Student: The target is a nonstructural protein from Microviridae: MKKVYYAVYDRKAELFSAPFLEIKDGTAIRAIQDLVVNSPDHAFAKHPSDFSLHKLGEFDDVSGVITGQMPEKLQEIENLVGE

The starting design is an 80-residue minibinder: SYEERRARFIAALDAGLAALSELVVQIKASGGAEQSDLEYQLYVQGRSLASEAESRSEELGAPEVLRDFQRRKPSIFKQA

In silico complex, binder last:
């Protein structure tokens, strides 16, 4: 099955988080949204304009091949903060 | 075989849930930037495990395994 690598970029630290795998963009976005909603003291919730979610590449769990790409911004974290 | 794939699937989910429980323990013993990183890992790994459970249960035809997983995962997060 093909999976996708994602990570969160911190504009202030100028670093990406440790990457994580998900099957599609929607589920990656939901993971971060759940964190923001359930951990209001977390940096993503306190300073959401500093962070963005990116796609980094793909992983094929049959072949073991990792294919990288230039980071593609998918979502600003500030857009996941509820009203 | 189906029986072997199902047993391996259950074992993988059990290992994943145990790893999430360990993260919760570490979060409770942590603070500051370390705690923030561990919380990030908990939520991204938790969602990834749920995605795997949903996908593999459908592929294998084992909805009862998914149902049991869906009952167990939320109780781990209540500890955090």

How does it sit on the target?

Tutor: Its second helix forms the interface. Binder Tyr40 lies among hydrophobic target side chains, with binder Tyr43 and Val44 packing nearby. One end of this stretch meets target His42, and the other reaches target Met1. All structures here, and every gain, loss or tie, are computed rather than measured.

Student: Binder Arg47 touches target Arg30 and Ala31 and forms a salt bridge with target Asp34. Does Arg47Leu leave binding better or worse?

Tutor: Neither; predicted binding is about equal, so the start remains the parent. Leucine rests against target Thr27, Arg30 and Ala31. Losing the salt bridge may offset relief from the positive charge of target Arg30.

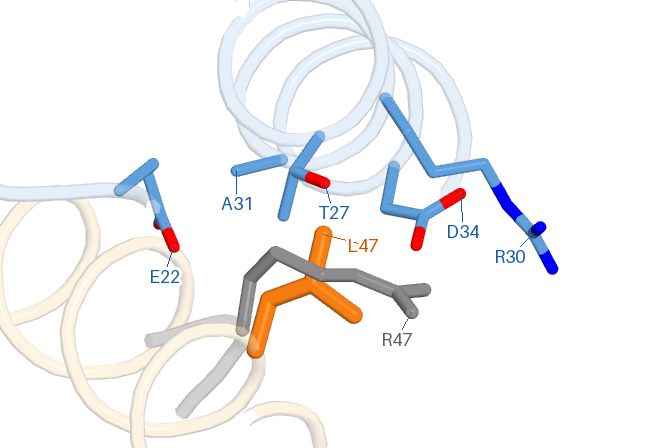
Arg47Leu is shown with the old side chain gray, the new one orange, and target residues, including Thr27, Arg30 and Asp34, blue. These views use one predicted model apiece and draw its polar contacts as dashes; the discussion ignores those that don't recur across predictions.

Student: Binder Tyr40 packs against target Phe20, Ile32, Leu35 and Phe44, and hydrogen-bonds to target Ser17 and the Ala18 backbone. Does Tyr40Trp make the binder stickier?

Tutor: No, it is predicted to be far less sticky. The mutant has no reliable placement, so I can only infer that the larger ring fits poorly where tyrosine both packs and hydrogen-bonds.

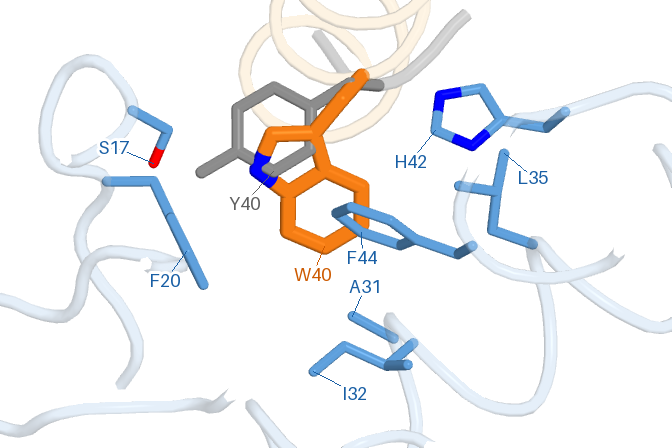
Tyr40Trp is shown with target Ser17, Phe20, Ile32 and Phe44.

Student: Binder Ser48 hydrogen-bonds to the backbone of target Leu21 and, through its own backbone, to target Glu22. Does Ser48Phe improve recognition?

Tutor: No, modelled recognition is essentially unaffected. Phenylalanine keeps the bond to Glu22 and lies against target Lys3, Leu21 and Glu22, perhaps making up for the lost bond to Leu21. Serine stays.

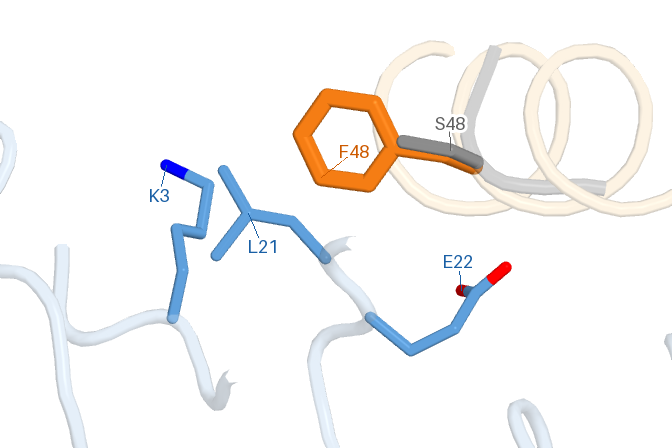
Ser48Phe is shown with target Lys3, Leu21 and Glu22.

Student: The backbone of binder Ser36 hydrogen-bonds to target His42, and binder Val44 touches target Phe20. Does the mutant with Ser36Arg and Val44Trp lose affinity?

Tutor: Yes, predicted affinity falls sharply, and no convincing complex emerges. Tryptophan may be too bulky for valine's place, but either substitution could be responsible.

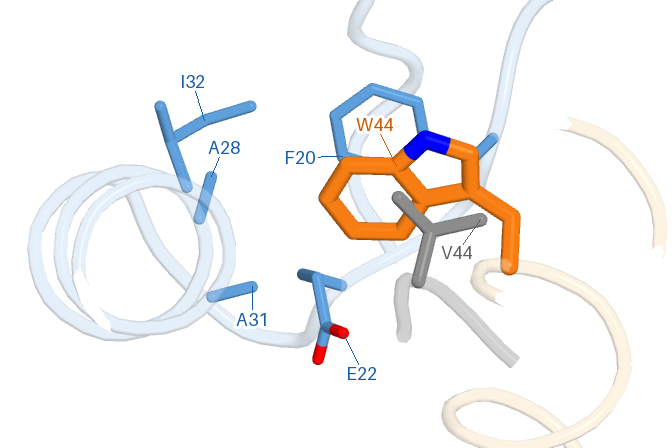
Val44Trp is shown with target Phe20, Glu22 and Ile32.

Student: Binder Tyr40 and Val44 both lean on target Phe20. Does Tyr40Asn with Val44Ile reduce the binder's hold?

Tutor: Yes, the expected hold is greatly reduced, and the binding geometry is uncertain. Asparagine probably cannot fill the space the aromatic ring leaves, though isoleucine's share is unknown.

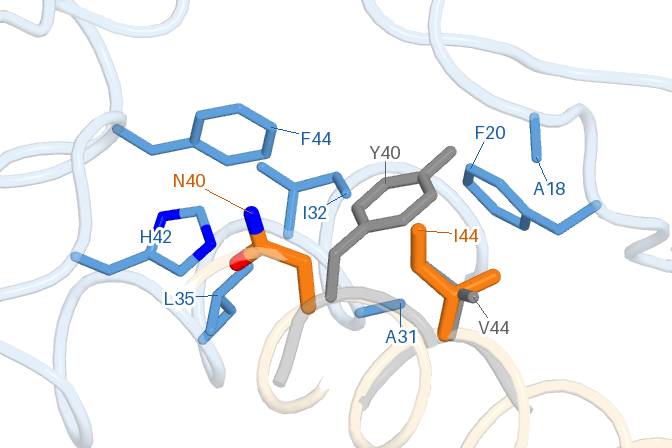
Tyr40Asn and Val44Ile are laid onto the parent's pose beside target Phe20, Ile32 and Leu35.

Student: Tyr40His keeps a ring where tyrosine meets target Ser17 and Phe20. Is binding better or worse than the parent's?

Tutor: Far worse in the prediction, again without a trustworthy pose. Histidine is shorter and more polar, so it likely suits the hydrophobic surroundings poorly and cannot reach tyrosine's hydrogen-bond partners.

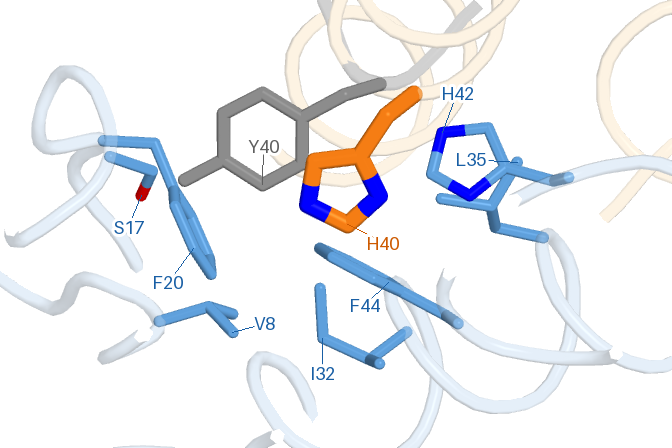
Tyr40His is laid onto the parent's pose beside target Ser17, Phe20 and Phe44.

Student: Binder Arg47 sits by target Arg30 and Asp34, while binder Ser51 hydrogen-bonds to target Glu22 and touches Ile23. Do Arg47Glu and Ser51His together make the binder stickier?

Tutor: No, it is predicted to be about equally sticky, and the parent stays. Glutamate pairs with target Arg30 but lies near negative Asp34, apparently exchanging one charge conflict for another. Histidine still touches target Ile23 but lacks the bond to Glu22.

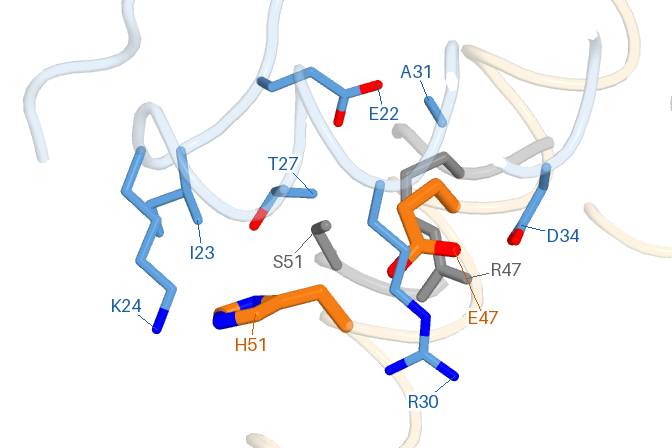
Arg47Glu and Ser51His are shown with target Glu22, Ile23, Arg30 and Asp34.

Student: Arg47Ala removes the long side chain that reaches target Arg30, Ala31 and Asp34. Does it improve recognition?

Tutor: Yes, predicted recognition improves, and this mutant becomes the parent. Alanine touches only target Ala31. Leucine also removes the charge without a gain, so small size probably matters here, perhaps letting the helix sit more comfortably.

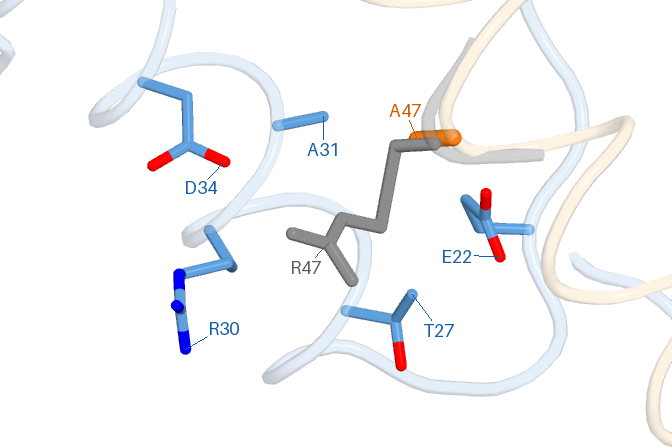
Arg47Ala is shown with target Arg30, Ala31 and Asp34.

Student: Tyr40Phe removes the hydroxyl that bonds to target Ser17 and the Ala18 backbone. Does this mutant lose affinity?

Tutor: Yes, computed affinity drops. The ring keeps its hydrophobic neighbours and adds target Val8, but the hydrogen bonds disappear, as does the one from binder Ser51 to target Glu22. Packing alone seems unable to replace the hydroxyl.

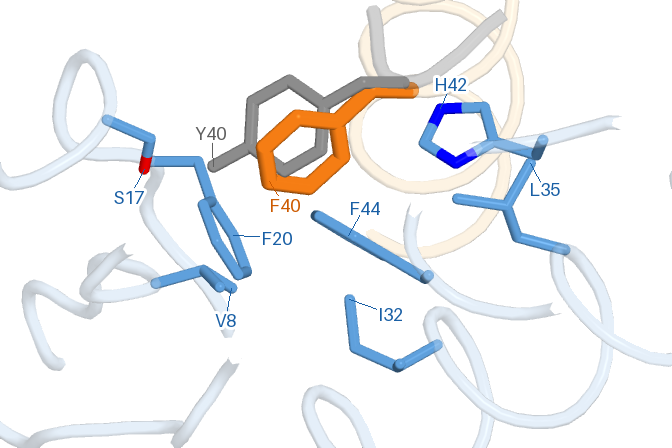
Tyr40Phe is shown with target Val8, Ser17 and Phe20.

Student: Binder Ser36 now rests against target His42, besides bonding to it through the backbone. Does Ser36Asp loosen the hold?

Tutor: No, the modelled hold becomes firmer, and Asp36 is carried forward. It keeps those contacts and adds a hydrogen bond to the backbone of target Ala43. A carboxylate is a good acceptor for a backbone NH, which plausibly explains the gain.

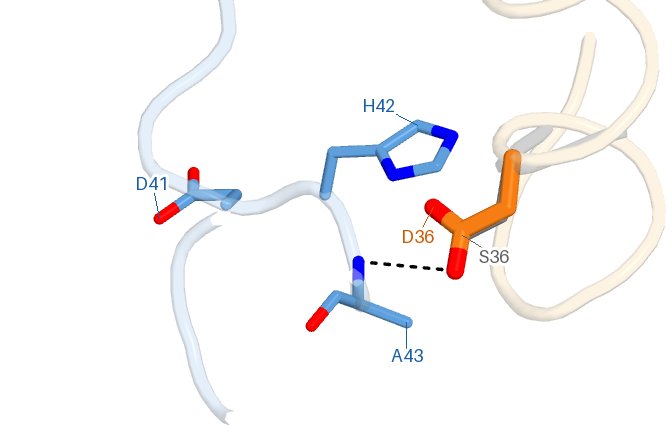
Ser36Asp is shown with target Asp41, His42 and Ala43.

Student: Binder Gln35 has no lasting target contact, and binder Ser55 only grazes target Met1. Do Gln35Arg and Ser55Val leave binding better or worse?

Tutor: Better, by prediction, and both join the parent. Valine packs against target Met1, while arginine finds no steady partner. Hydrophobic contact with methionine is a reasonable explanation, but neither substitution is tested alone.

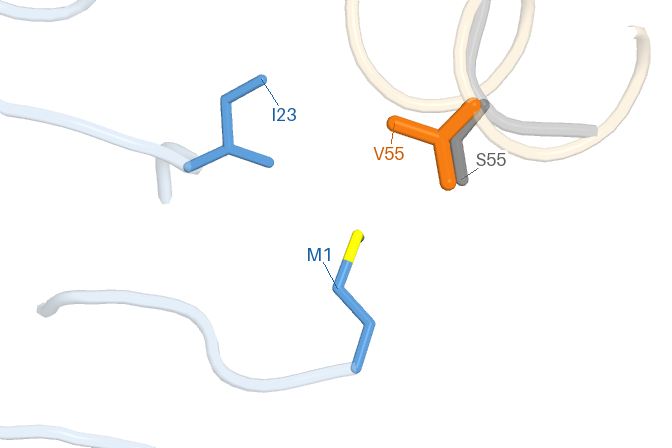
Ser55Val is shown with target Met1 and Ile23.

Student: Binder Glu39 touches target His42, and binder Tyr40 fills the space by target Phe20 and Leu35. Does Glu39Leu with Tyr40Gly make the binder stickier?

Tutor: No, it is expected to be less sticky. Leucine still meets target His42, but glycine scarcely reaches target Leu35. Losing tyrosine's contacts is the likely cost, and glycine also tends to destabilize helices, though leucine may contribute.

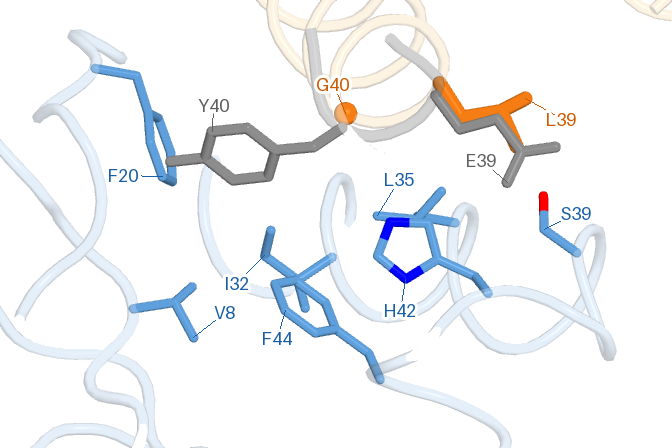
Glu39Leu and Tyr40Gly are shown with target Phe20, Leu35 and His42.

Student: With those same parent contacts at stake, does Glu39Leu with Tyr40Arg improve recognition?

Tutor: No, predicted recognition worsens greatly. The binder shifts, neither new residue keeps a stable contact, and binder Ser48, Ser51 and Val55 lose interactions too. Since the glycine mutant also carries Glu39Leu, a long, charged side chain seems harder on this hydrophobic site than a gap.

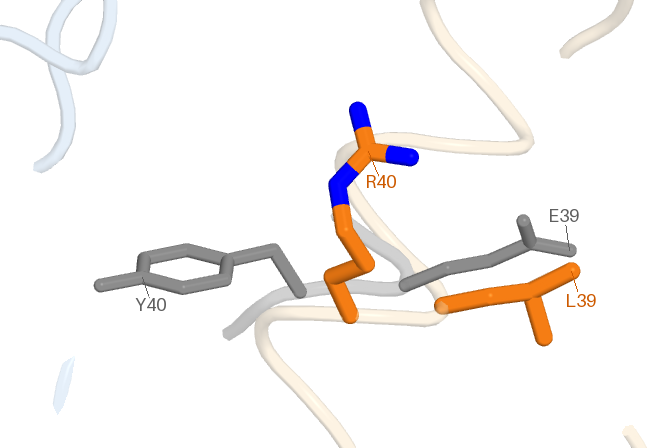
Glu39Leu and Tyr40Arg are shown with the parent laid onto the mutant's pose.

Student: Glu39Tyr changes only the binder glutamate lying against target His42. Does this mutant lose affinity?

Tutor: No, predicted affinity is about preserved, and the parent keeps Glu39. Tyrosine merely brushes target Leu35, Ser39 and His42, which suggests that a ring has little to grip here.

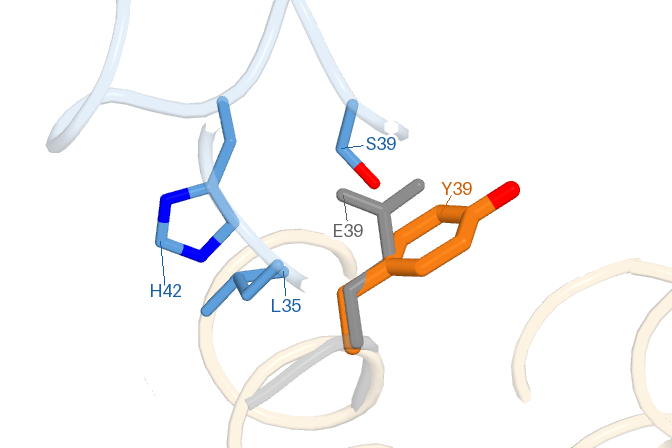
Glu39Tyr is shown with target Leu35, Ser39 and His42.

Student: Binder Arg35 has no steady partner, while binder Asp36 bonds to target His42 and the Ala43 backbone. Do Arg35Ile and Asp36Ile reduce the hold?

Tutor: Yes, the computed hold is much weaker. Binder Ile36 touches both target residues and keeps its backbone bond to His42, but loses the bond to Ala43. That loss may matter, although the contacts hardly explain so large a drop. Binder Ile35 has no steady contact either, yet cannot be ruled out.

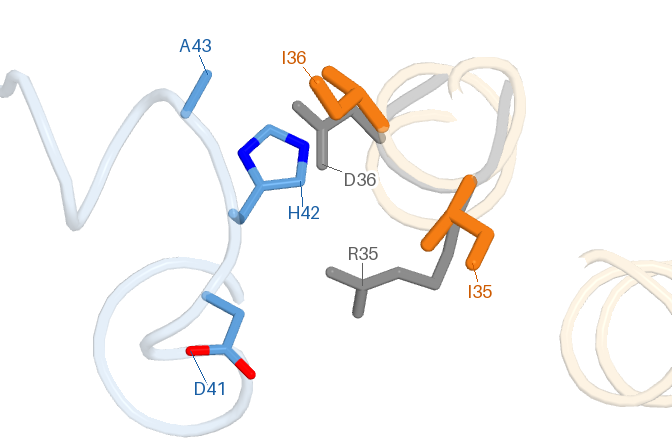
Arg35Ile and Asp36Ile are shown with target Asp41, His42 and Ala43.

Student: Binder Ala47 touches target Ala31. Does restoring arginine with Ala47Arg leave binding better or worse?

Tutor: Predicted binding is worse, so alanine stays. The salt bridge with target Asp34 returns, along with the closeness to positive target Arg30. The bridge apparently does not repay the bulk and repulsion.

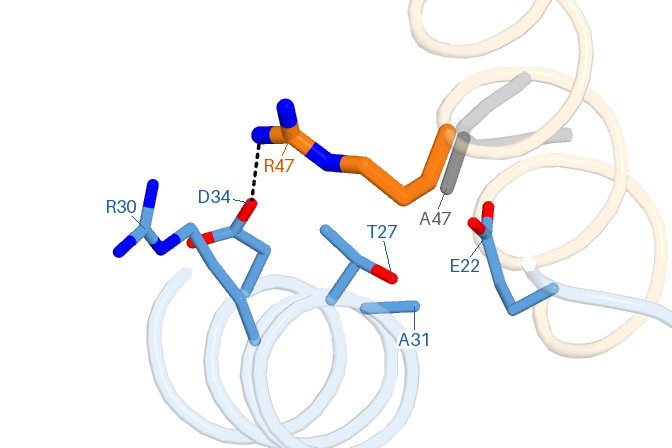
Ala47Arg is shown with target Arg30, Ala31 and Asp34.

Student: Binder Tyr43 lies across target Asp34, Leu35 and Asn38. Does Tyr43Asn make the binder stickier?

Tutor: No, it is modelled as less sticky. Asparagine hydrogen-bonds to the backbone of target Ala31 and still touches target Leu35, but gives up the other contacts. The broad ring seems worth more than the new bond.

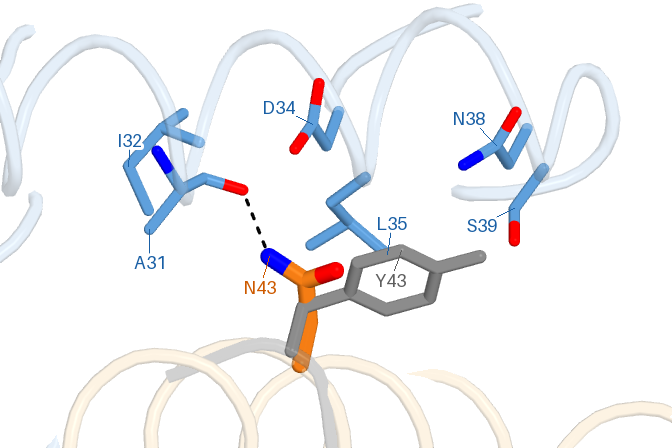
Tyr43Asn is shown with target Ala31, Asp34, Leu35 and Asn38.

Student: Which design ranks best overall?

Tutor: The one carrying Gln35Arg, Ser36Asp, Arg47Ala and Ser55Val. It is predicted to bind far better than the start, with a confidently modelled interface. Its sequence is: SYEERRARFIAALDAGLAALSELVVQIKASGGAERDDLEYQLYVQGASLASEAEVRSEELGAPEVLRDFQRRKPSIFKQA

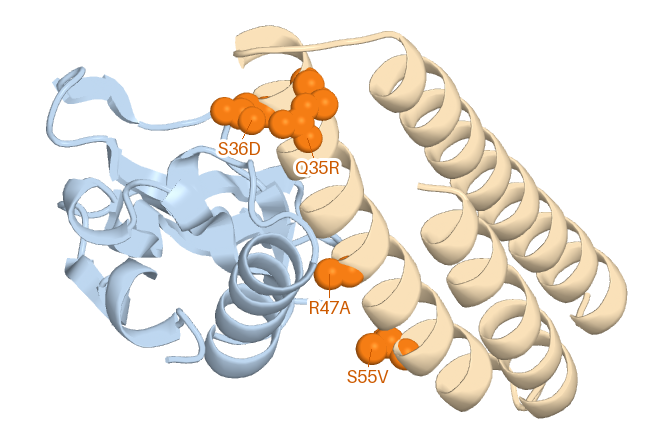
The final complex has the target pale blue and the binder pale orange, with side chains that differ from the start as orange spheres.

Student: What does this target want from a binder?

Tutor: The predictions favor a helix anchored by tyrosine at binder position 40, its ring among hydrophobic residues and its hydroxyl reaching target Ser17 and the Ala18 backbone. They also favor tyrosine's broad surface at binder position 43, aspartate at 36 to bond to the target backbone, and a small alanine at 47. Valine at 55 appears to suit target Met1, though its support comes only together with binder Arg35. Binder Val44 meets target Phe20 and binder Ser51 bonds to target Glu22, but neither is varied alone. Binder positions 39 and 48 accept an aromatic ring without a predicted gain.

The predictions argue against replacing binder Tyr40, even with another aromatic residue, against shrinking Tyr43 to asparagine, and against isoleucines at 35 and 36 together. They also disfavor arginine at 47, where a salt bridge comes with a like charge next door.